# Antibody Fv variants against a BON domain-containing protein

The target is a BON domain-containing protein from Planctomycetota.

Target sequence: MPLVIADSTPDNLCRRIEASIQRVVEVHDFSCSVEDGKLILRGQVESRDDALMCVVVARSVPGVETIVSDIKVLG

Starting heavy (HC) and light (LC) chains, each numbered sequentially: VH: EVQLVESGAEVKKPGSSVKVSCKASGDNFRRLFLSWVRQAPGQGLEWMGGIFIFLDTINYAQKFQGRVTITADESTSTAYMELSSLRSEDTAVYYCARLGAMEVGGGDFQYAMDVWGQGTTVTVSS VL: QSALTQPASVSGSLGQSVTISCTGSSSDVSRIKYVSWYQQHPGKAPNLMIYDTNRASGVSNRFSGSKSGNTASLTISGLQAEDEADYYCSSDLGQLITVFGGGTKLTVL

Computed backbone of the complex, before any changes:
């Protein structure tokens, strides 16, 4: 049975979020998962501004309501 | 620091259009989320619409849907708001403002307008 | 579109405290989570004072924000003449949509 792609499927949502983030922020070892109805972002960035931008971009993607950022700032 | 400089005052006739510019300086234009807010004489602040530059995410207030167009030009770091079919009640000061993501605790944030342009006075008169 | 309701005016005497309320309408109450406050002097652009319950950079500790239920409040203590201004509450309703309250004129007596 083919997968029906919807705005709230975890894998499709995370794929869209990563694509959007990587256009504006260089994130190393990025990962995204849905745990307990929350979207968890992980990875490493070079600045606090970059870490915040990851959250801002993720929240702008349709279908995202709750984000928990575990993005680490290098240095 | 981000600074926003708007275009000069305009006097317009009813039925025409106005296009106000907002030039950003100080840092990364592509990461800006900009809003347009107007204020008629003696009246309150009225949100018109906003744009997240890089994602081309644009939202308009329902009142202005169909008359307002918000655009951005990354090569000049300039955003624009165009309001068409002008009427006398469109006489106002038009502001651009940055929506900054402000940390509020618990790992959450709120958008707030932490940088404002100086305002552009548009007068619509016959 | 009347998502946020403010009193039209408040007044207070020098050195006293005033509180300006901002109440979410029932039609948008579930979408309003955080409220920001702006001060505007005549002829000037608005200035961010409070985001949620935090003071913006450089804002005097005489200004404080609080919230209870669907009402946010701006309290200004030790009123000074320069506090006479218009005050607006604001929130985002999600999807990058912003709403403003109608504004409150503060008169310092």
């Amino acid at each position: 049975m083919p997968l029906v792609i919807a705005d709230s499927t975890p894998d499709n949502l995370c794929r869209r979020i990563e694509a959007s983030i990587q256009r504006v922020v260089e994130v190393h070892d990025f990962s995204c998962s849905v745990e307990d109805g929350k979207l968890i972002l992980r990875g490493q960035v070079e600045s606090r501004d970059d870490a915040l931008m990851c959250v801002v971009v993720a929240r702008s993607v349709p279908g995202v309501e709750t984000i928990v950022s575990d993005i680490k700032v290098l240095g | 620091e981000v600074q926003l400089v708007e275009s000069g005052a305009e006097v317009k006739k009813p039925g025409s259009s106005v296009k106000v510019s907002c030039k950003a300086s100080g840092d990364n234009f592509r990461r800006l989320f900009l809003s347009w807010v107007r204020q008629a004489p003696g009246q309150g602040l009225e949100w018109m619409g906003g744009i997240f530059i890089f994602l081309d995410t644009i939202n308009y207030a329902q009142k202005f849907q169909g008359r307002v167009t918000i655009t951005a030009d990354e090569s000049t770091s300039t955003a624009y708001m165009e309001l068409s079919s002008l009427r006398s009640e469109d006489t106002a000061v038009y502001y651009c403002a940055r929506l900054g993501a402000m940390e509020v605790g618990g790992g959450d944030f709120q958008y707030a307008m932490d940088v404002w342009g100086q305002g552009t006075t548009v007068t619509v008169s016959s | 579109q009347s998502a946020l309701t403010q009193p039209a005016s408040v007044s207070g005497s020098l050195g006293q405290s005033v509180t300006i309320s901002c109440t979410g309408s029932s039609s948008d109450v579930s979408r309003i989570k955080y409220v920001s406050w702006y001060q505007q002097h005549p002829g000037k652009a608005p200035n961010l004072m409070i985001y949620d319950t935090n003071r913006a950079s450089g804002v005097s500790n005489r200004f404080s924000g609080s919230k209870s239920g669907n009402t946010a409040s701006l309290t200004i203590s030790g009123l000074q003449a320069e506090d006479e201004a218009d005050y607006y509450c604001s929130s985002d309703l999600g999807q990058l949509i912003t709403v403003f309250g109608g504004g409150t004129k503060l008169t310092v007596l």

All structures and outcomes here are model predictions, not experimental measurements.

## Round 1: HC R31→D and HC F109→D

What happens with aspartates in CDR-H1 and CDR-H3?

Result: Predicted affinity falls sharply, so the starting design remains the parent sequence. HC R31 originally forms a salt bridge with target D50 and contacts V24 and M53, while HC F109 rests against target V55, V56 and R59. The mutant cannot be placed reliably, but charge repulsion and lost hydrophobic packing are plausible causes.

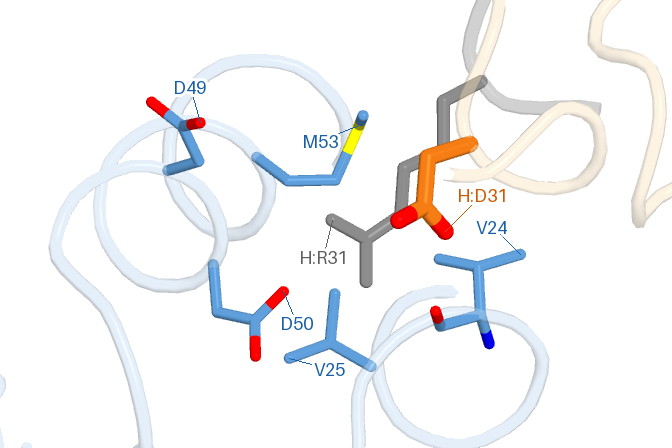
HC R31→D near target V24, D50 and M53, with the old side chain gray, the new one orange and target residues blue. In every panel, a dashed line is a polar contact in that particular model; the discussion ignores those that don't recur across predictions.

## Round 2: HC F33→A and HC D108→I

How does a smaller CDR-H1 residue fare alongside a hydrophobic replacement in CDR-H3?

Result: The pair ranks higher and becomes the parent sequence. HC 108 trades a salt bridge with target R59 for packing against T66, while HC 33 has no stable contact either way. HC F109 gains a backbone hydrogen bond with target I67 and CDR-H2 adds packing, though HC R31 loses its bond to target V24. Neither mutation can be credited alone.

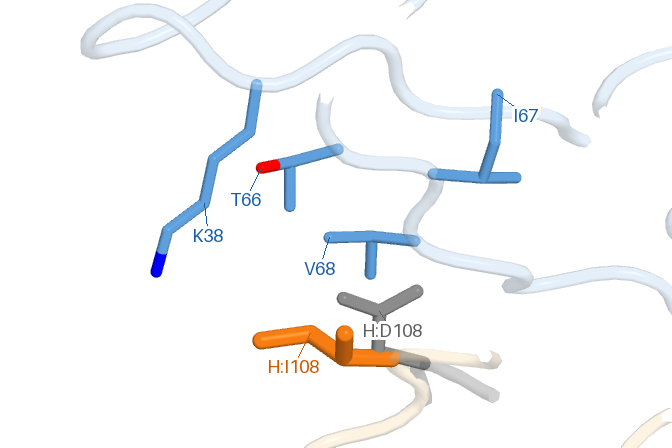
HC D108→I near target T66, with the old binder overlaid on the new pose.

## Round 3: HC Q110→E

Does a negative charge matter at this CDR-H3 position?

Result: Predicted affinity holds about steady, and the parent sequence stays. A hydrogen bond to target R59 becomes a salt bridge, whose benefit may be offset by the cost of desolvating the charge.

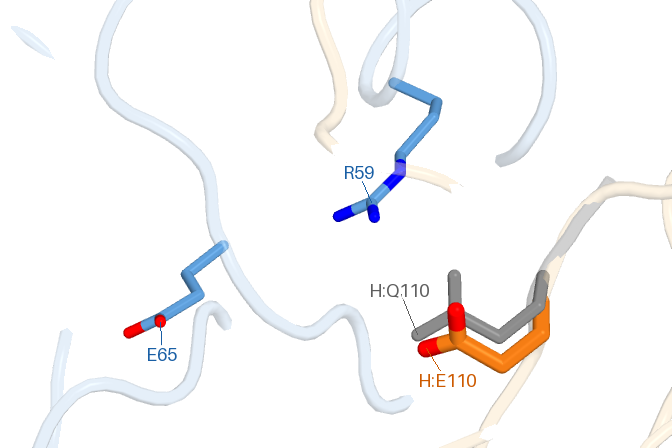
HC Q110→E near target R59 and E65.

## Round 4: HC F52→L and HC F109→Y

What follows when CDR-H2 loses a ring and CDR-H3 gains a hydroxyl?

Result: The mutations are expected to help, and both carry forward. HC L52 keeps target V56 and V57 but leaves M53. HC Y109 retains packing against target L52, V55 and S69, though its backbone bond to I67 is absent in this model. These contacts do not explain the gain.

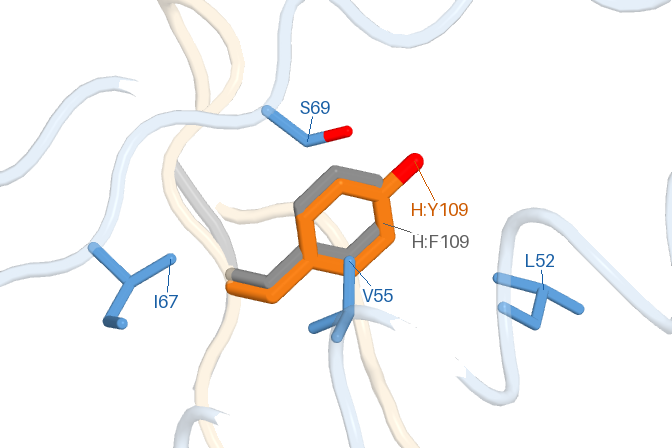
HC F109→Y near target L52, V55, I67 and S69.

## Round 5: LC Q95→G

What does removing this CDR-L3 side chain do?

Result: Predicted affinity rises, and glycine joins the parent sequence. The backbone hydrogen bond with target R59 survives, contact with P62 disappears, and CDR-H2 picks up target S20 and S60. Glycine's flexibility may let the loop settle more comfortably.

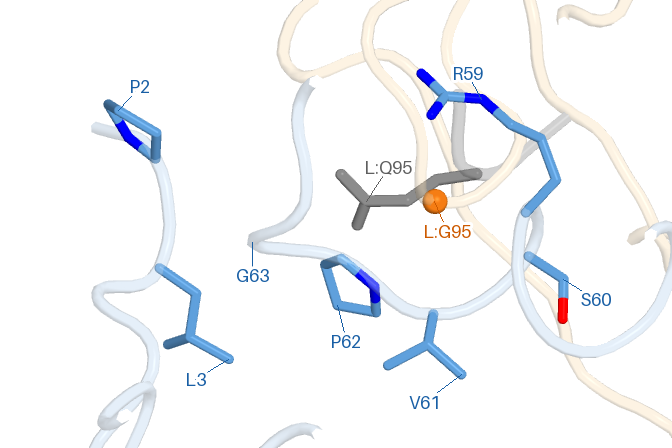
LC Q95→G near target R59, S60 and P62.

## Round 6: HC G107→N and HC Y109→T

How do two small polar residues fare in CDR-H3?

Result: The variant ranks far lower and is dropped. HC N107 adds a hydrogen bond to the target S69 backbone, but HC T109 no longer packs against S69, and HC L52 loses target V57. Threonine probably cannot cover the ring's surface, although replacing glycine could also strain the loop.

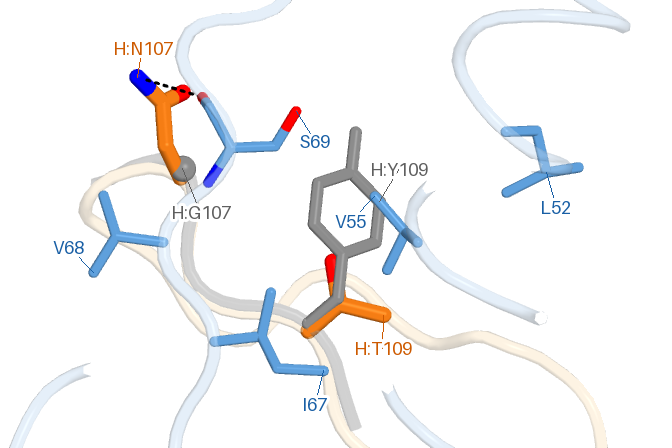
HC G107→N and HC Y109→T near target V55, I67 and S69.

## Round 7: LC G94→S and LC L96→D

What if CDR-L3 becomes more polar?

Result: By the model, this variant is far less likely to bind, so the parent sequence stands. LC 94 only grazes the target either way. LC 96 gives up packing against target S60 without forming a salt bridge to nearby R59, and several HC contacts shift. An unpaired charge replacing leucine is a plausible cost.

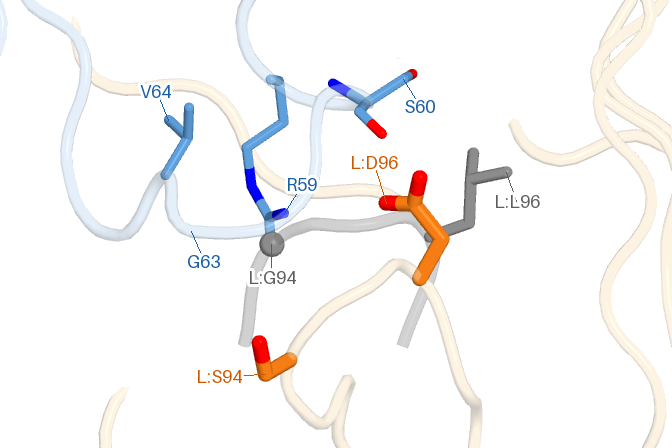
LC G94→S and LC L96→D near target R59, S60, G63 and V64.

## Round 8: HC G106→Y and HC Y109→N

What happens when CDR-H3 gains one tyrosine and gives up another?

Result: Predicted affinity falls steeply, and neither mutation is kept. Like glycine, HC Y106 merely brushes target V68. HC N109 keeps target V55 but loses S69 and the I67 backbone bond, while HC I108 leaves target T66. The new ring apparently cannot substitute for the old one.

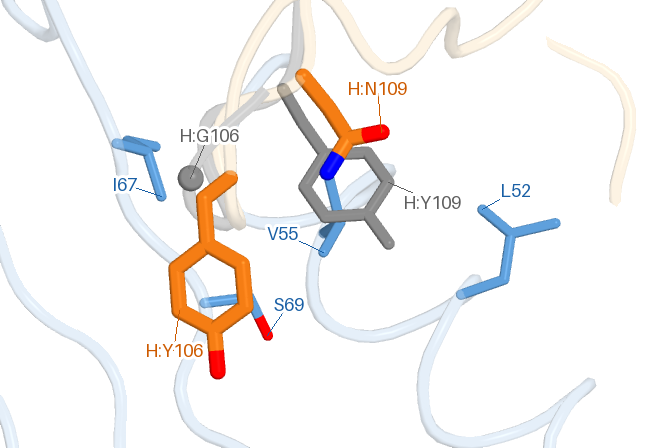
HC G106→Y and HC Y109→N near target V55, I67 and S69.

## Round 9: HC G106→F and HC I108→Q

How does CDR-H3 respond to phenylalanine and glutamine?

Result: The pair is expected to hurt and is set aside. HC F106 hardly reaches target V68, and HC Q108 still lies against target T66, so the contacts offer no clear explanation. Lost glycine flexibility or reduced hydrophobicity could contribute.

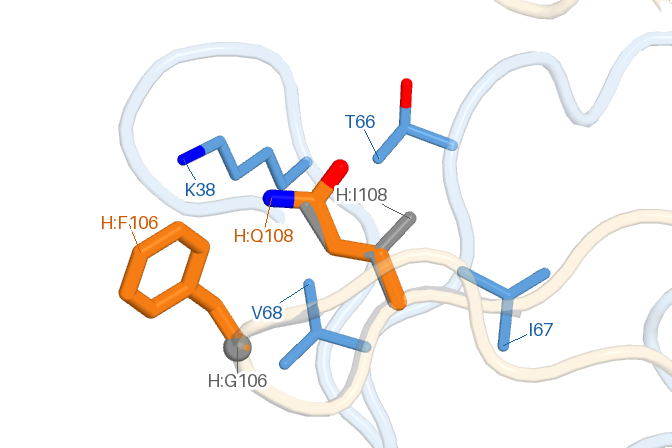
HC G106→F and HC I108→Q near target T66 and V68.

## Round 10: HC R31→G

What does glycine do at this CDR-H1 position?

Result: The variant is predicted to bind far worse, so arginine stays. Its salt bridge with target D50, hydrogen bond to the D49 backbone and packing against M53 all vanish with glycine. This single mutation suggests the site wants both reach and positive charge, consistent with round 1.

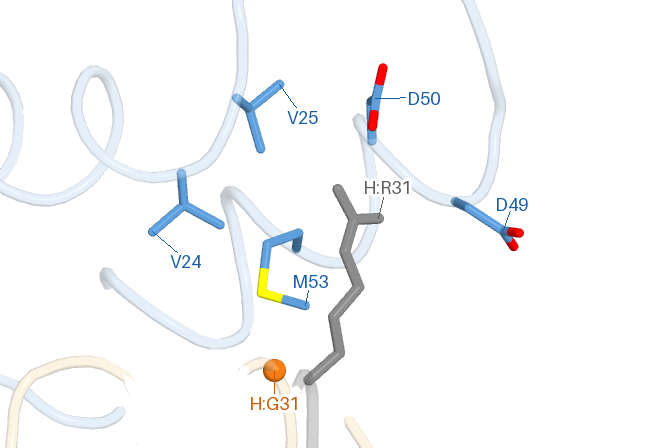
HC R31→G near target D49, D50 and M53.

## Round 11: LC S30→T

Does an extra methyl group in CDR-L1 matter?

Result: The ranking barely moves, and serine stays. It rests against target E65, whereas threonine makes no lasting contact, suggesting that this interaction contributes little.

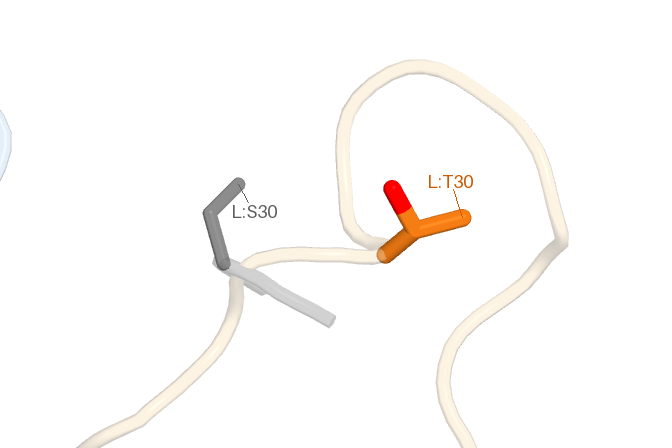
LC S30→T, with the old binder overlaid on the new pose and no target residue close enough to draw.

## Round 12: HC F54→L and HC Y111→K

What if leucine and lysine replace rings in CDR-H2 and CDR-H3?

Result: The design ranks far lower and is discarded. Both positions keep their partners: target V24 and M53 for HC 54, and target V56 and R59 for HC 111. However, lysine brings positive charge beside R59 and hydrophobic V56, a likely penalty. CDR-H2 also loses target S20 and S60.

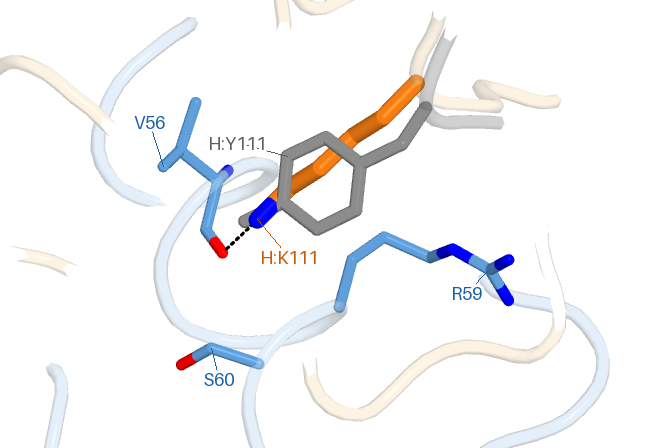
HC Y111→K near target V56, R59 and S60.

## Round 13: HC Y109→N

How does this CDR-H3 mutation behave alone?

Result: Predicted affinity falls, so tyrosine stays. Asparagine preserves contact with target V55 and the I67 backbone bond but loses S69 packing. That supports a role for the broad aromatic ring and suggests HC G106→Y adds to the larger drop in round 8.

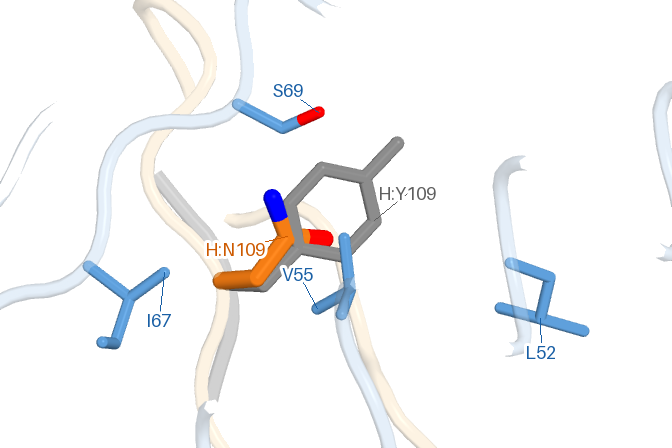
HC Y109→N near target V55, I67 and S69.

## Round 14: HC F54→V and HC Y111→L

What if valine and leucine replace rings in CDR-H2 and CDR-H3?

Result: This variant is predicted to bind better and becomes the parent sequence. HC V54 keeps target V24 but loses M53, and HC L111 still packs against target V56 and R59. Hydrogen bonds to the target V56 and D49 backbones disappear, while HC Y109 gains target L52. Compared with round 12, an uncharged HC 111 seems preferable, though HC 54 also differs.

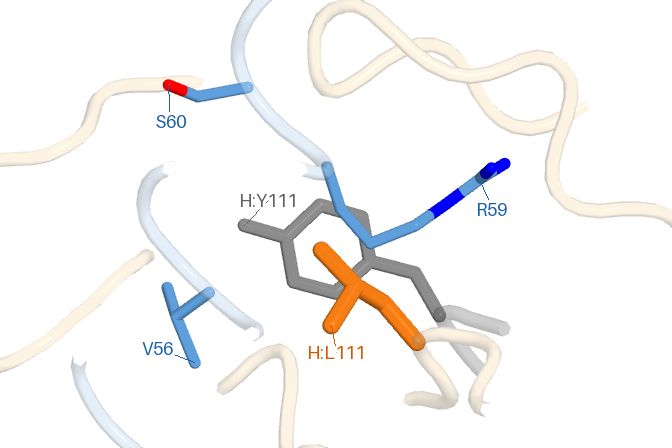
HC Y111→L near target V56, R59 and S60.

## Round 15: HC V54→I and LC R31→N

What comes of enlarging a CDR-H2 residue while removing a CDR-L1 charge?

Result: Predicted affinity is essentially unchanged, and the parent sequence stays. HC I54 meets target V24 as valine does, and LC 31 has no consistent partner in either form. HC D27 approaches the like-charged target D49 without an evident net cost.

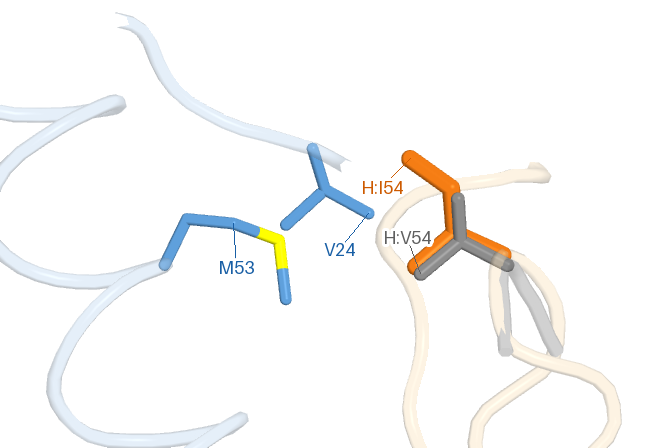
HC V54→I near target V24 and M53.

## Round 16: HC V54→I and LC K33→N

What if the same isoleucine accompanies a different CDR-L1 mutation?

Result: The pair ranks about level and is not kept. HC I54 again touches target V24, while LC 33 exchanges packing against target E65 for a hydrogen bond, apparently an even trade.

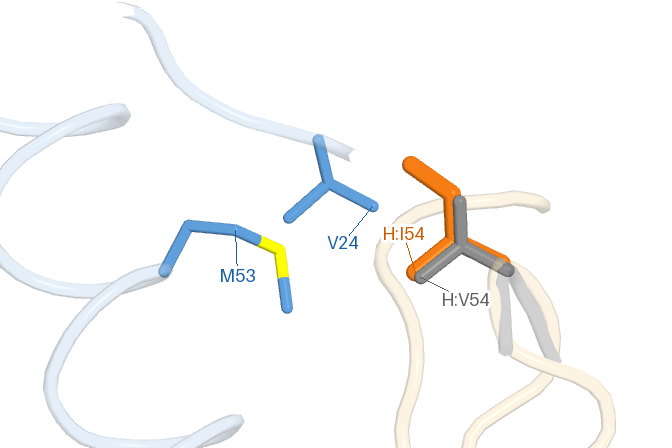
HC V54→I beside target V24 and M53.

## What this target wants from a binder

The best design comes from round 14 and ranks far higher than the start. It carries HC F33→A, F52→L, F54→V, D108→I, F109→Y and Y111→L, plus LC Q95→G.

Final sequence: VH: EVQLVESGAEVKKPGSSVKVSCKASGDNFRRLALSWVRQAPGQGLEWMGGILIVLDTINYAQKFQGRVTITADESTSTAYMELSSLRSEDTAVYYCARLGAMEVGGGIYQLAMDVWGQGTTVTVSS VL: QSALTQPASVSGSLGQSVTISCTGSSSDVSRIKYVSWYQQHPGKAPNLMIYDTNRASGVSNRFSGSKSGNTASLTISGLQAEDEADYYCSSDLGGLITVFGGGTKLTVL

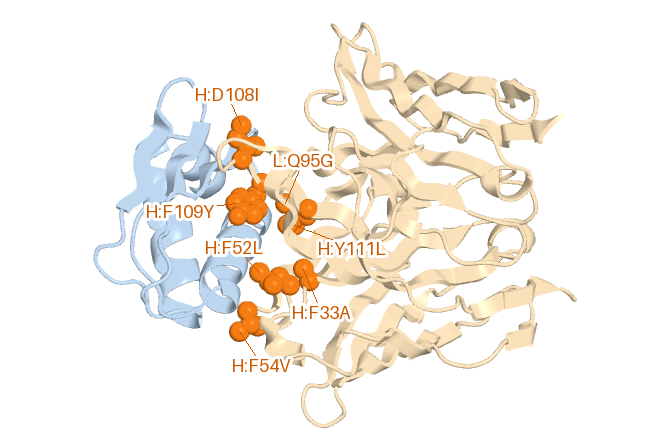
The final complex, with the target pale blue, the binder pale orange and side chains that differ from the start as orange spheres.

The predictions most clearly favor arginine at HC 31, paired with target D50, and an aromatic ring at HC 109, against target L52, V55 and S69. Around these, they favor aliphatic residues at HC 52, 54, 55 and 111 over the helical surface bearing target V24, V56 and V57. Along the target strand, HC I108 meets T66, while HC G107 and Y109 form backbone bonds with target S69 and I67.

On the light chain, the favored design has glycine at LC 95, a salt bridge from LC D92 to target R59, and LC L96 against target S60. CDR-L1 appears tolerant of change.

The predictions disfavor removing the HC 31 side chain or placing small polar residues at HC 109. Less certainly, since the evidence comes from paired mutations, they also disfavor lysine at HC 111, aspartate at LC 96 and replacing the glycines at HC 106 and 107.